Designing a nanobody against a blue copper domain protein

A tyrosine stands out in one loop of our target, a blue (type 1) copper domain-containing protein from Flavobacteriaceae. An isoleucine and a leucine follow it, making a largely hydrophobic stretch for a nanobody to cover.

Target sequence: MKQFQYYFRNVLIASILLLGGFGLKDNIIQEPQVHTVEIIKMKFVPQHLTVKKGDKVIWINKDYILHDVTDEKNGKWTSKPFGKGKNWSKIITHDEDYFCSLHKVMKGTIKISS

Starting nanobody: QWQLVESGGGLVQAGGSLRLSCTASGFTIRFRQTGWYRQTAGNEREWVAAILPEGETYYADSVKGRFTISRDNAKNTVYLQMNSLKPEDTAVYYCAAPLHSGGNDGYYKLYWGQGTPVTVSS

In silico complex, binder last:
Amino acid sequence: MKQFQYYFRNVLIASILLLGGFGLKDNIIQEPQVHTVEIIKMKFVPQHLTVKKGDKVIWINKDYILHDVTDEKNGKWTSKPFGKGKNWSKIITHDEDYFCSLHKVMKGTIKISS
Amino acid sequence: QWQLVESGGGLVQAGGSLRLSCTASGFTIRFRQTGWYRQTAGNEREWVAAILPEGETYYADSVKGRFTISRDNAKNTVYLQMNSLKPEDTAVYYCAAPLHSGGNDGYYKLYWGQGTPVTVSS
């Protein structure tokens, strides 16, 4: 499911960029940015991240214990626990408050810039 | 003094099985996340599997379906059952548990055993 969305989005962006080379203002679809959050020493780094709508965030676990990334507001999504050297990603379409469900003091935020 | 001791490693043919043990002394393993890791020369330790205090288990993709982590609270021991072993599973295997897992400040130290070597011959 994530792989399908990734391929679909990438194909669309590449096609539009090839066609949009003639100075059309505001008609070029901006390529999504990729942001990295490290999970290290029981913290999300950076703890507070600002992105644009449609950007991708990748969490990378650098701790030698399990961590997850879980929706704090409603519990609607979770990475489930993953170990050292593994990662999880999410496309960001609205503001997120999240935490590690295994270590509830570990919290982070993602805000969408205007 | 807190101690973790791994055992059960050895030489095994590809396709074979081994059961590793990690026995804790000085603390109760039931209340801590416990993980198995493995290391080859010149590389960082690679996460293999973990078991949570509540009993949930998690595995790296490379071992999923072949390895099983379990815990015997009465023996204060965590096990790694390794089936369908491959030459790429050759490593020194370590267990680890946190000394202080997350509180208000999130501080912890990870305590390691001495390691038990596993060699899988083709």

Numbering runs sequentially along each chain, without an antibody scheme. Every structure here, like every gain, loss or neutral effect, is a computational estimate rather than a measurement.

At the start, that tyrosine, target Tyr64, lies against binder Tyr37, Arg45, Leu110 and Trp112, while target Leu66 meets binder Gln33, Trp47, Ala50 and Tyr58. All mutations are in the binder, and each candidate is compared with its parent, the best design so far.

Q: In CDR1, Gln33 rests against target Ile65 and Leu66 and hydrogen-bonds to the Leu66 backbone. In CDR3, Gly106 grazes target Lys41 and Met42. What do Gln33→Trp and Gly106→Ile do together?

A: The predicted effect is strongly negative, and the parent stays. No reliable binding arrangement emerges. Tryptophan may be too bulky for glutamine's place, though either mutation could be responsible.

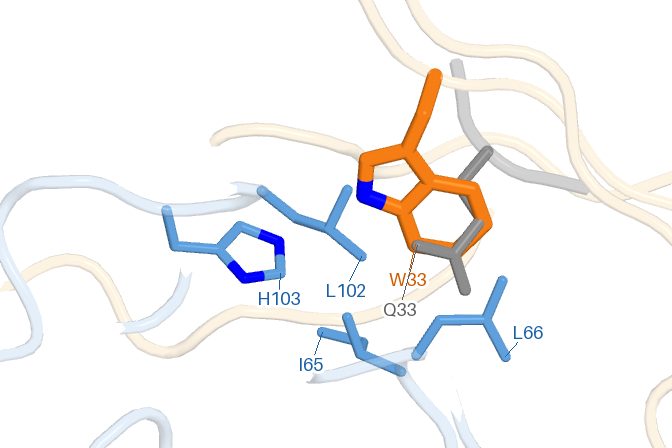
Gln33→Trp near target Ile65, Leu66, Leu102 and His103, with the old side chain gray, the new one orange and target residues blue. Throughout, dashed lines are the polar contacts of just the one model drawn; only those that persist from model to model count as bonds in the text.

Q: Tyr108 in CDR3 contacts target Met42 and Ile65 and hydrogen-bonds to target Asp63. What if Tyr108→Leu comes with Gln33→Glu, at the position beside target Leu66?

A: This candidate has a positive predicted effect and becomes the parent. Glu33 keeps glutamine's contacts, including the backbone hydrogen bond. Leu108 gives up the bond to Asp63 but still covers Met42 and Ile65, whose nonpolar side chains plausibly suit it. We cannot divide the credit.

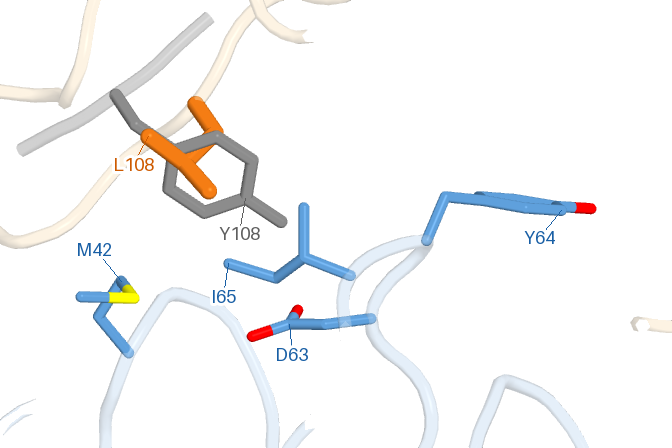
Tyr108→Leu beside target Met42, Asp63, Tyr64 and Ile65.

Q: Leu108 now sits on target Met42 and Ile65, and its CDR3 neighbour Asp105 brushes target Lys41 and Lys43. How do Asp105→Leu and Leu108→Asp fare?

A: Their predicted effect is negative by a wide margin, so both are dropped. Neither new residue holds a lasting contact. Asp108 probably suffers from bringing a charge to a nonpolar patch near target Asp63, and removing Asp105 may cost some attraction to the lysines.

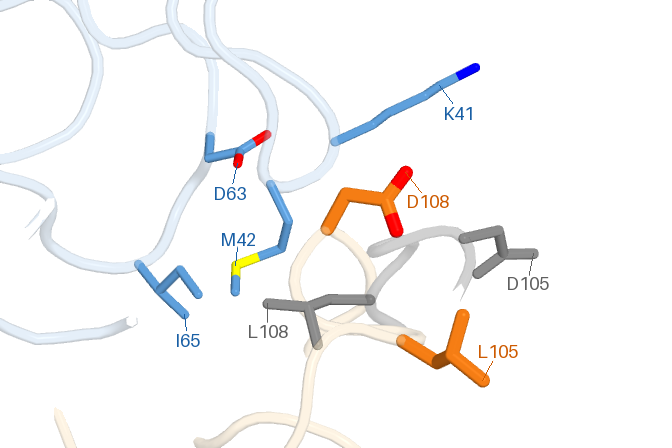
Leu108→Asp and Asp105→Leu with target Lys41, Met42, Asp63 and Ile65.

Q: Ala50 in CDR2 touches target Leu66. What should we expect from Ala50→Pro?

A: A large negative effect is predicted, and alanine stays. Proline still touches Leu66, but binder Glu33 loses its packing and backbone bond there, and binder Tyr37 loses its bond to the target Tyr64 backbone. New contacts, from Glu33 to target His103 and binder Tyr58 to target Leu102, apparently do not compensate. Proline's constrained backbone may distort this face of the nanobody.

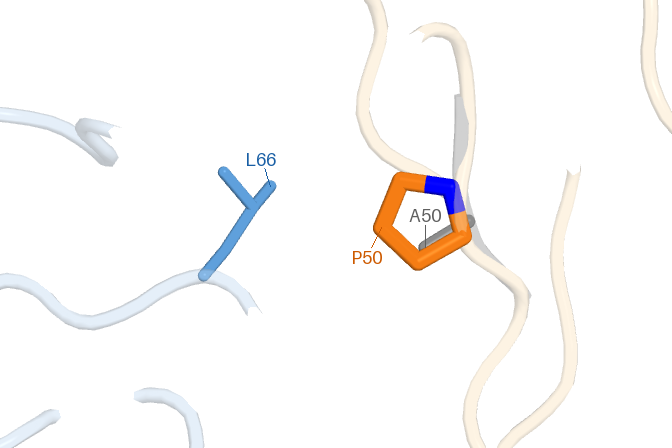
Ala50→Pro at target Leu66, with the old binder laid onto the new pose.

Q: Thr57 in CDR2 has no regular contact with the target. Does Thr57→Ser matter?

A: It does: the predicted effect is positive, giving a new parent. Serine makes no regular contact either, but binder Leu52 now reaches target Leu66. Meanwhile, binder Glu46 loses a salt bridge to target Lys86, and binder Trp47 leaves target Phe82. Removing a methyl group may let CDR2 settle differently, though the contacts give no clear explanation.

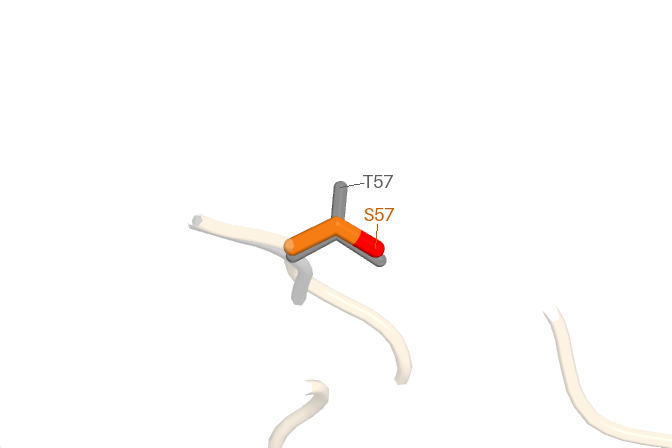
Thr57→Ser, with no target residue close enough to be drawn.

Q: Glu33 lies against target Ile65 and Leu66, bonded to the latter's backbone. What does Glu33→Trp do by itself?

A: Its predicted effect is strongly negative, and glutamate remains. The nanobody can no longer be placed with confidence. Here tryptophan alone is responsible, probably because its rings crowd the loop and cannot reproduce the hydrogen bond.

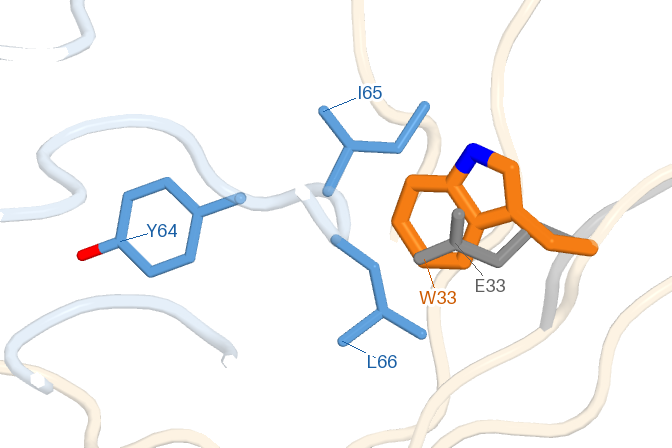
Glu33→Trp laid onto the earlier design's pose, near target Tyr64, Ile65 and Leu66.

Q: Arg32 in CDR1 has no stable target partner, while Leu108 covers target Met42 and Ile65. What follows from Arg32→Tyr with Leu108→Tyr?

A: The pair is discarded, with a large negative predicted effect and no dependable model of the complex. Tyr108 is accommodated in the starting design, which casts some suspicion on Tyr32, but the surrounding sequence has changed and neither mutation is tested alone.

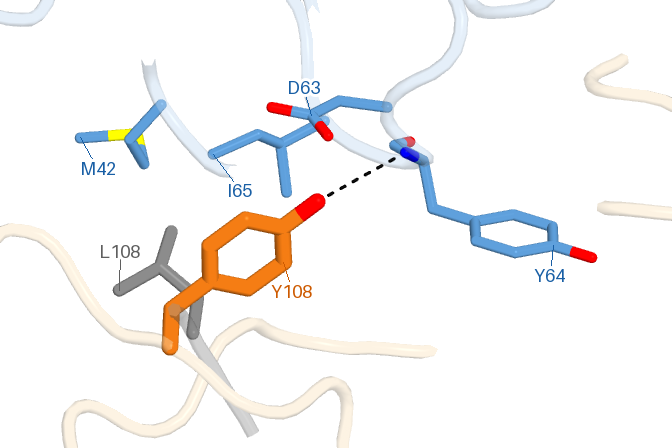
Leu108→Tyr beside target Met42, Asp63, Tyr64 and Ile65.

Q: Leu52 in CDR2 leans on target Leu66, and Asp105 skims target Lys41 and Lys43. How about Leu52→Trp with Asp105→Gln?

A: We get a sharply negative predicted effect and keep the parent. The binding arrangement becomes uncertain. Tryptophan may overfill the space beside Leu66, although the lost charge at binder position 105 could contribute.

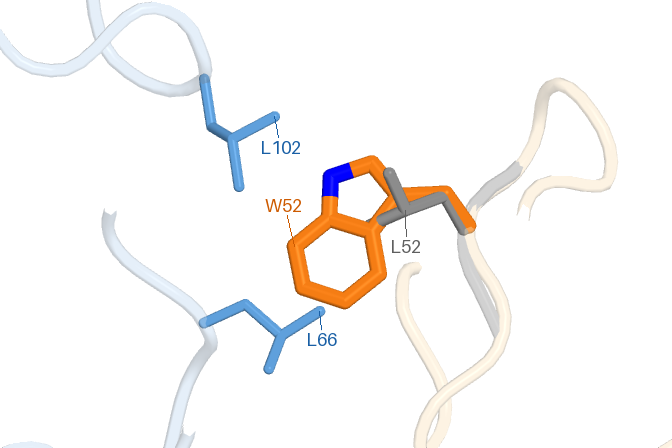
Leu52→Trp laid onto the earlier design's pose, near target Leu66 and Leu102.

Q: Pro98 in CDR3 presses against target Ile65. What happens with Pro98→Gly?

A: The predicted effect is large and negative, so proline stays. Glycine loses the Ile65 contact, though binder Trp47 regains target Phe82. Removing the ring probably costs both nonpolar surface and stiffness in CDR3.

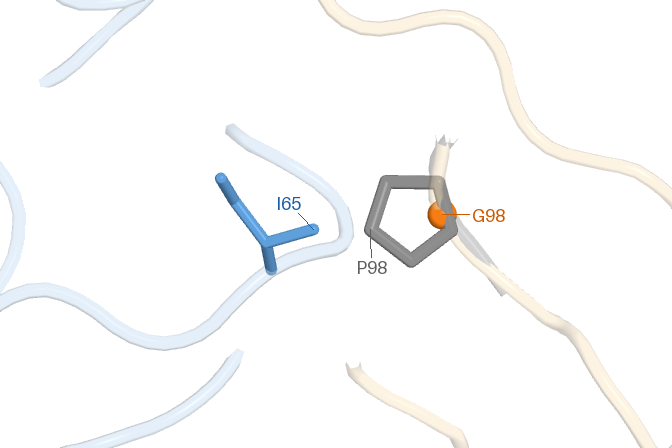
Pro98→Gly next to target Ile65.

Q: Tyr58 in CDR2 spans target Leu66 and Pro81, and Leu110 in CDR3 meets target Tyr64. Where do Tyr58→Ile and Leu110→Val take us?

A: To a strongly negative predicted effect, and neither is kept. No convincing complex forms in the model. Both side chains get shorter, so packing may weaken on two parts of the site at once, in unknown proportions.

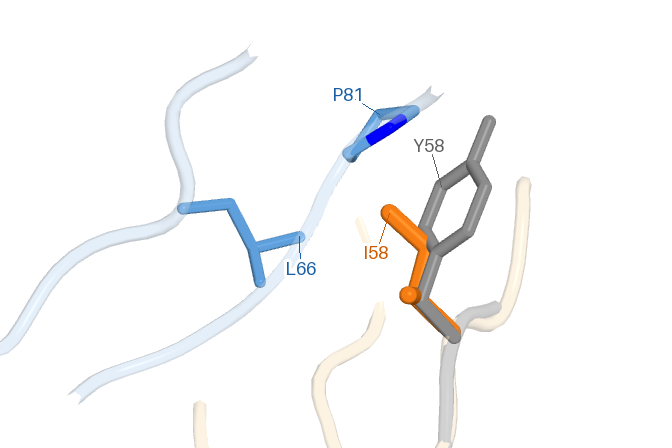
Tyr58→Ile laid onto the earlier design's pose, near target Leu66 and Pro81.

Q: Take Pro98, on target Ile65, and Leu110, on target Tyr64. What comes of Pro98→Val plus Leu110→Thr?

A: The predicted effect is about neutral, and the parent is retained. Val98 still touches Ile65, while Thr110 keeps contact with Tyr64 and adds a hydrogen bond to its backbone. Binder Leu108, however, loses Ile65. Valine is close to proline in size, and the gains and losses may simply cancel.

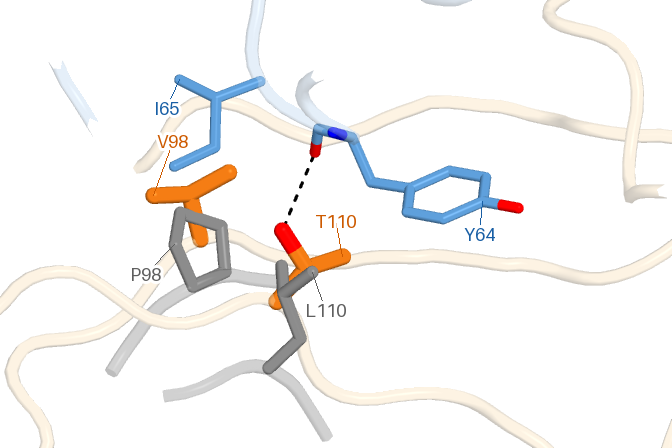
Leu110→Thr and Pro98→Val with target Tyr64 and Ile65.

Q: Phe31 in CDR1 makes no persistent target contact, and Gly106 lightly touches target Lys41 and Met42. What do Phe31→Asp and Gly106→Ala bring?

A: A positive predicted effect makes this candidate the parent. Asp31 also lacks a persistent partner, and Ala106 only grazes Lys41, so these contacts do not explain the gain. Aspartate may suit a solvent-facing position, or alanine may steady CDR3.

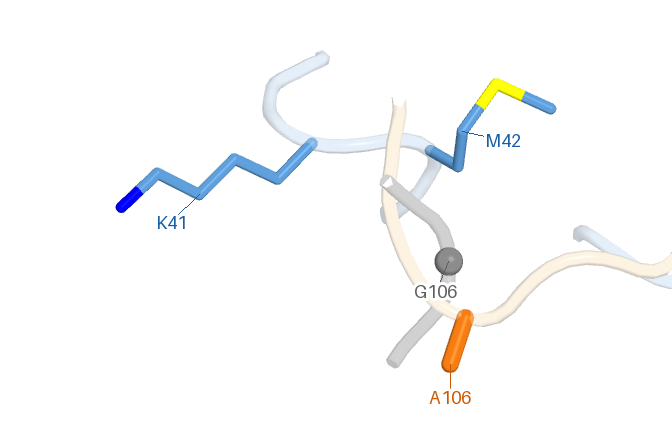
Gly106→Ala near target Lys41 and Met42.

Q: In this parent, Glu33 keeps its contacts with target Ile65 and Leu66, and Leu108 meets target Met42, Asp63 and Ile65. What about Glu33→Arg with Leu108→Val?

A: Here the predicted effect is heavily negative, and the parent stands. The nanobody has no well-defined placement. Arginine is longer than glutamate and its side chain cannot accept a backbone hydrogen bond, while valine has less reach than leucine. Either could account for the loss.

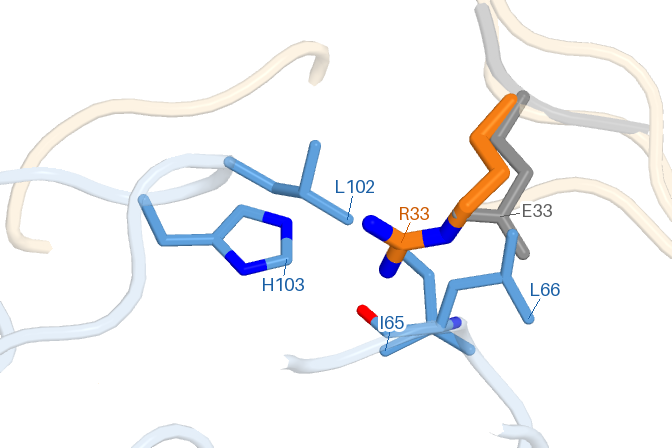
Glu33→Arg laid onto the earlier design's pose, near target Ile65, Leu66, Leu102 and His103.

Q: Leu52 now touches both Leu66 and Leu102 of the target. How does Leu52→Phe compare?

A: Leucine stays, because the predicted effect is strongly negative. Phe52 keeps only Leu102, the nanobody shifts, and binder Glu33 loses target Ile65 and Leu66 along with its backbone bond. The larger ring seems to push the binder out of place, which would also fit the result with tryptophan here.

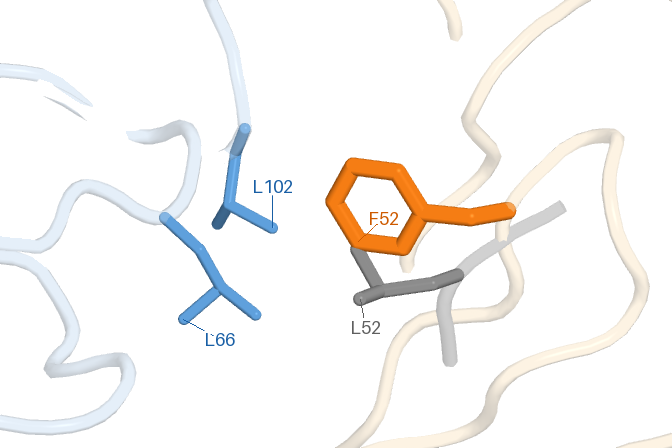
Leu52→Phe with target Leu66 and Leu102.

Q: In CDR3, Gly103 has no consistent target contact and Tyr107 just brushes target Met42. What results from Gly103→Met and Tyr107→Trp?

A: An essentially neutral effect is predicted, so neither is carried forward. Binder Met103 lies against target Leu102 and Lys104 and forms a backbone-to-backbone hydrogen bond with Lys104, while Trp107 still only brushes Met42. The cost of ordering the loop may offset the added contacts.

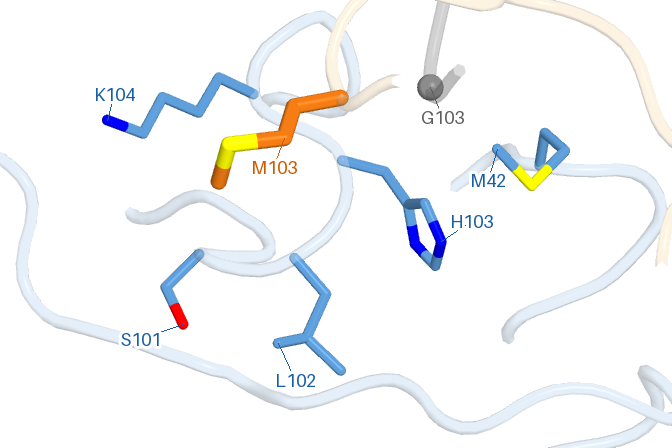
Gly103→Met near target Met42, Ser101, Leu102, His103 and Lys104.

Q: Return to Pro98, resting on target Ile65. What does Pro98→Leu do?

A: The predicted effect is very negative, and proline is kept. No trustworthy arrangement is found. Taken with glycine and valine, this suggests a narrow size range: enough side chain to reach Ile65, but less than leucine brings.

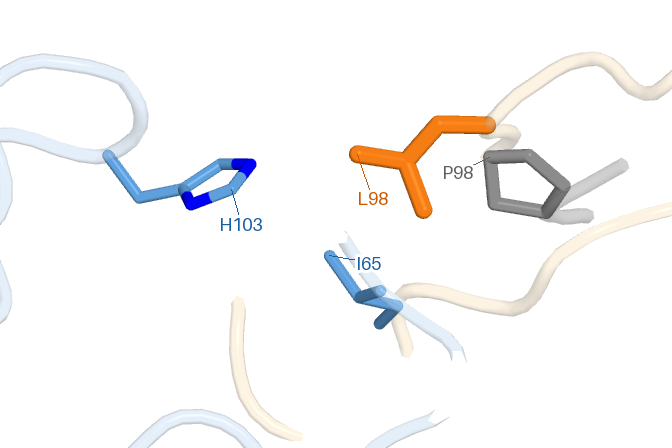
Pro98→Leu near target Ile65 and His103.

The best design overall carries Phe31→Asp, Gln33→Glu, Thr57→Ser, Gly106→Ala and Tyr108→Leu. Against the start, their combined predicted effect is strongly positive, and the interface is modelled with confidence.

Final nanobody: QWQLVESGGGLVQAGGSLRLSCTASGFTIRDRETGWYRQTAGNEREWVAAILPEGESYYADSVKGRFTISRDNAKNTVYLQMNSLKPEDTAVYYCAAPLHSGGNDAYLKLYWGQGTPVTVSS

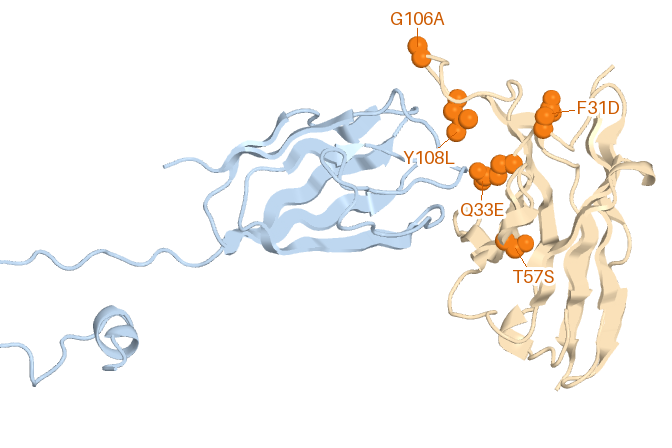
The whole final complex, with the target pale blue, the binder pale orange and side chains that differ from the start as orange spheres.

For this target, the predictions favor a close fit around Tyr64, Ile65 and Leu66. Binder Tyr37, Arg45, Leu110 and Trp112 surround the tyrosine, with Tyr37 bonding to its backbone. Target Ile65 is best served by a compact residue such as proline at binder position 98 and by leucine at 108, which also covers target Met42. Around target Leu66, the favored binder residues are aromatic Trp47 and Tyr58, small Ala50, aliphatic Leu52 and a slender hydrogen-bond acceptor, such as glutamate, at position 33.

The predictions argue against tryptophan at binder position 33, proline at 50, aromatic rings at 52, and glycine or leucine at 98. Less certainly, since they appear only in pairs, they also disfavor arginine at 33 and aspartate at 108. They favor keeping the central packing and the hydrogen bonds to the target's backbone intact while exploring changes around the edge.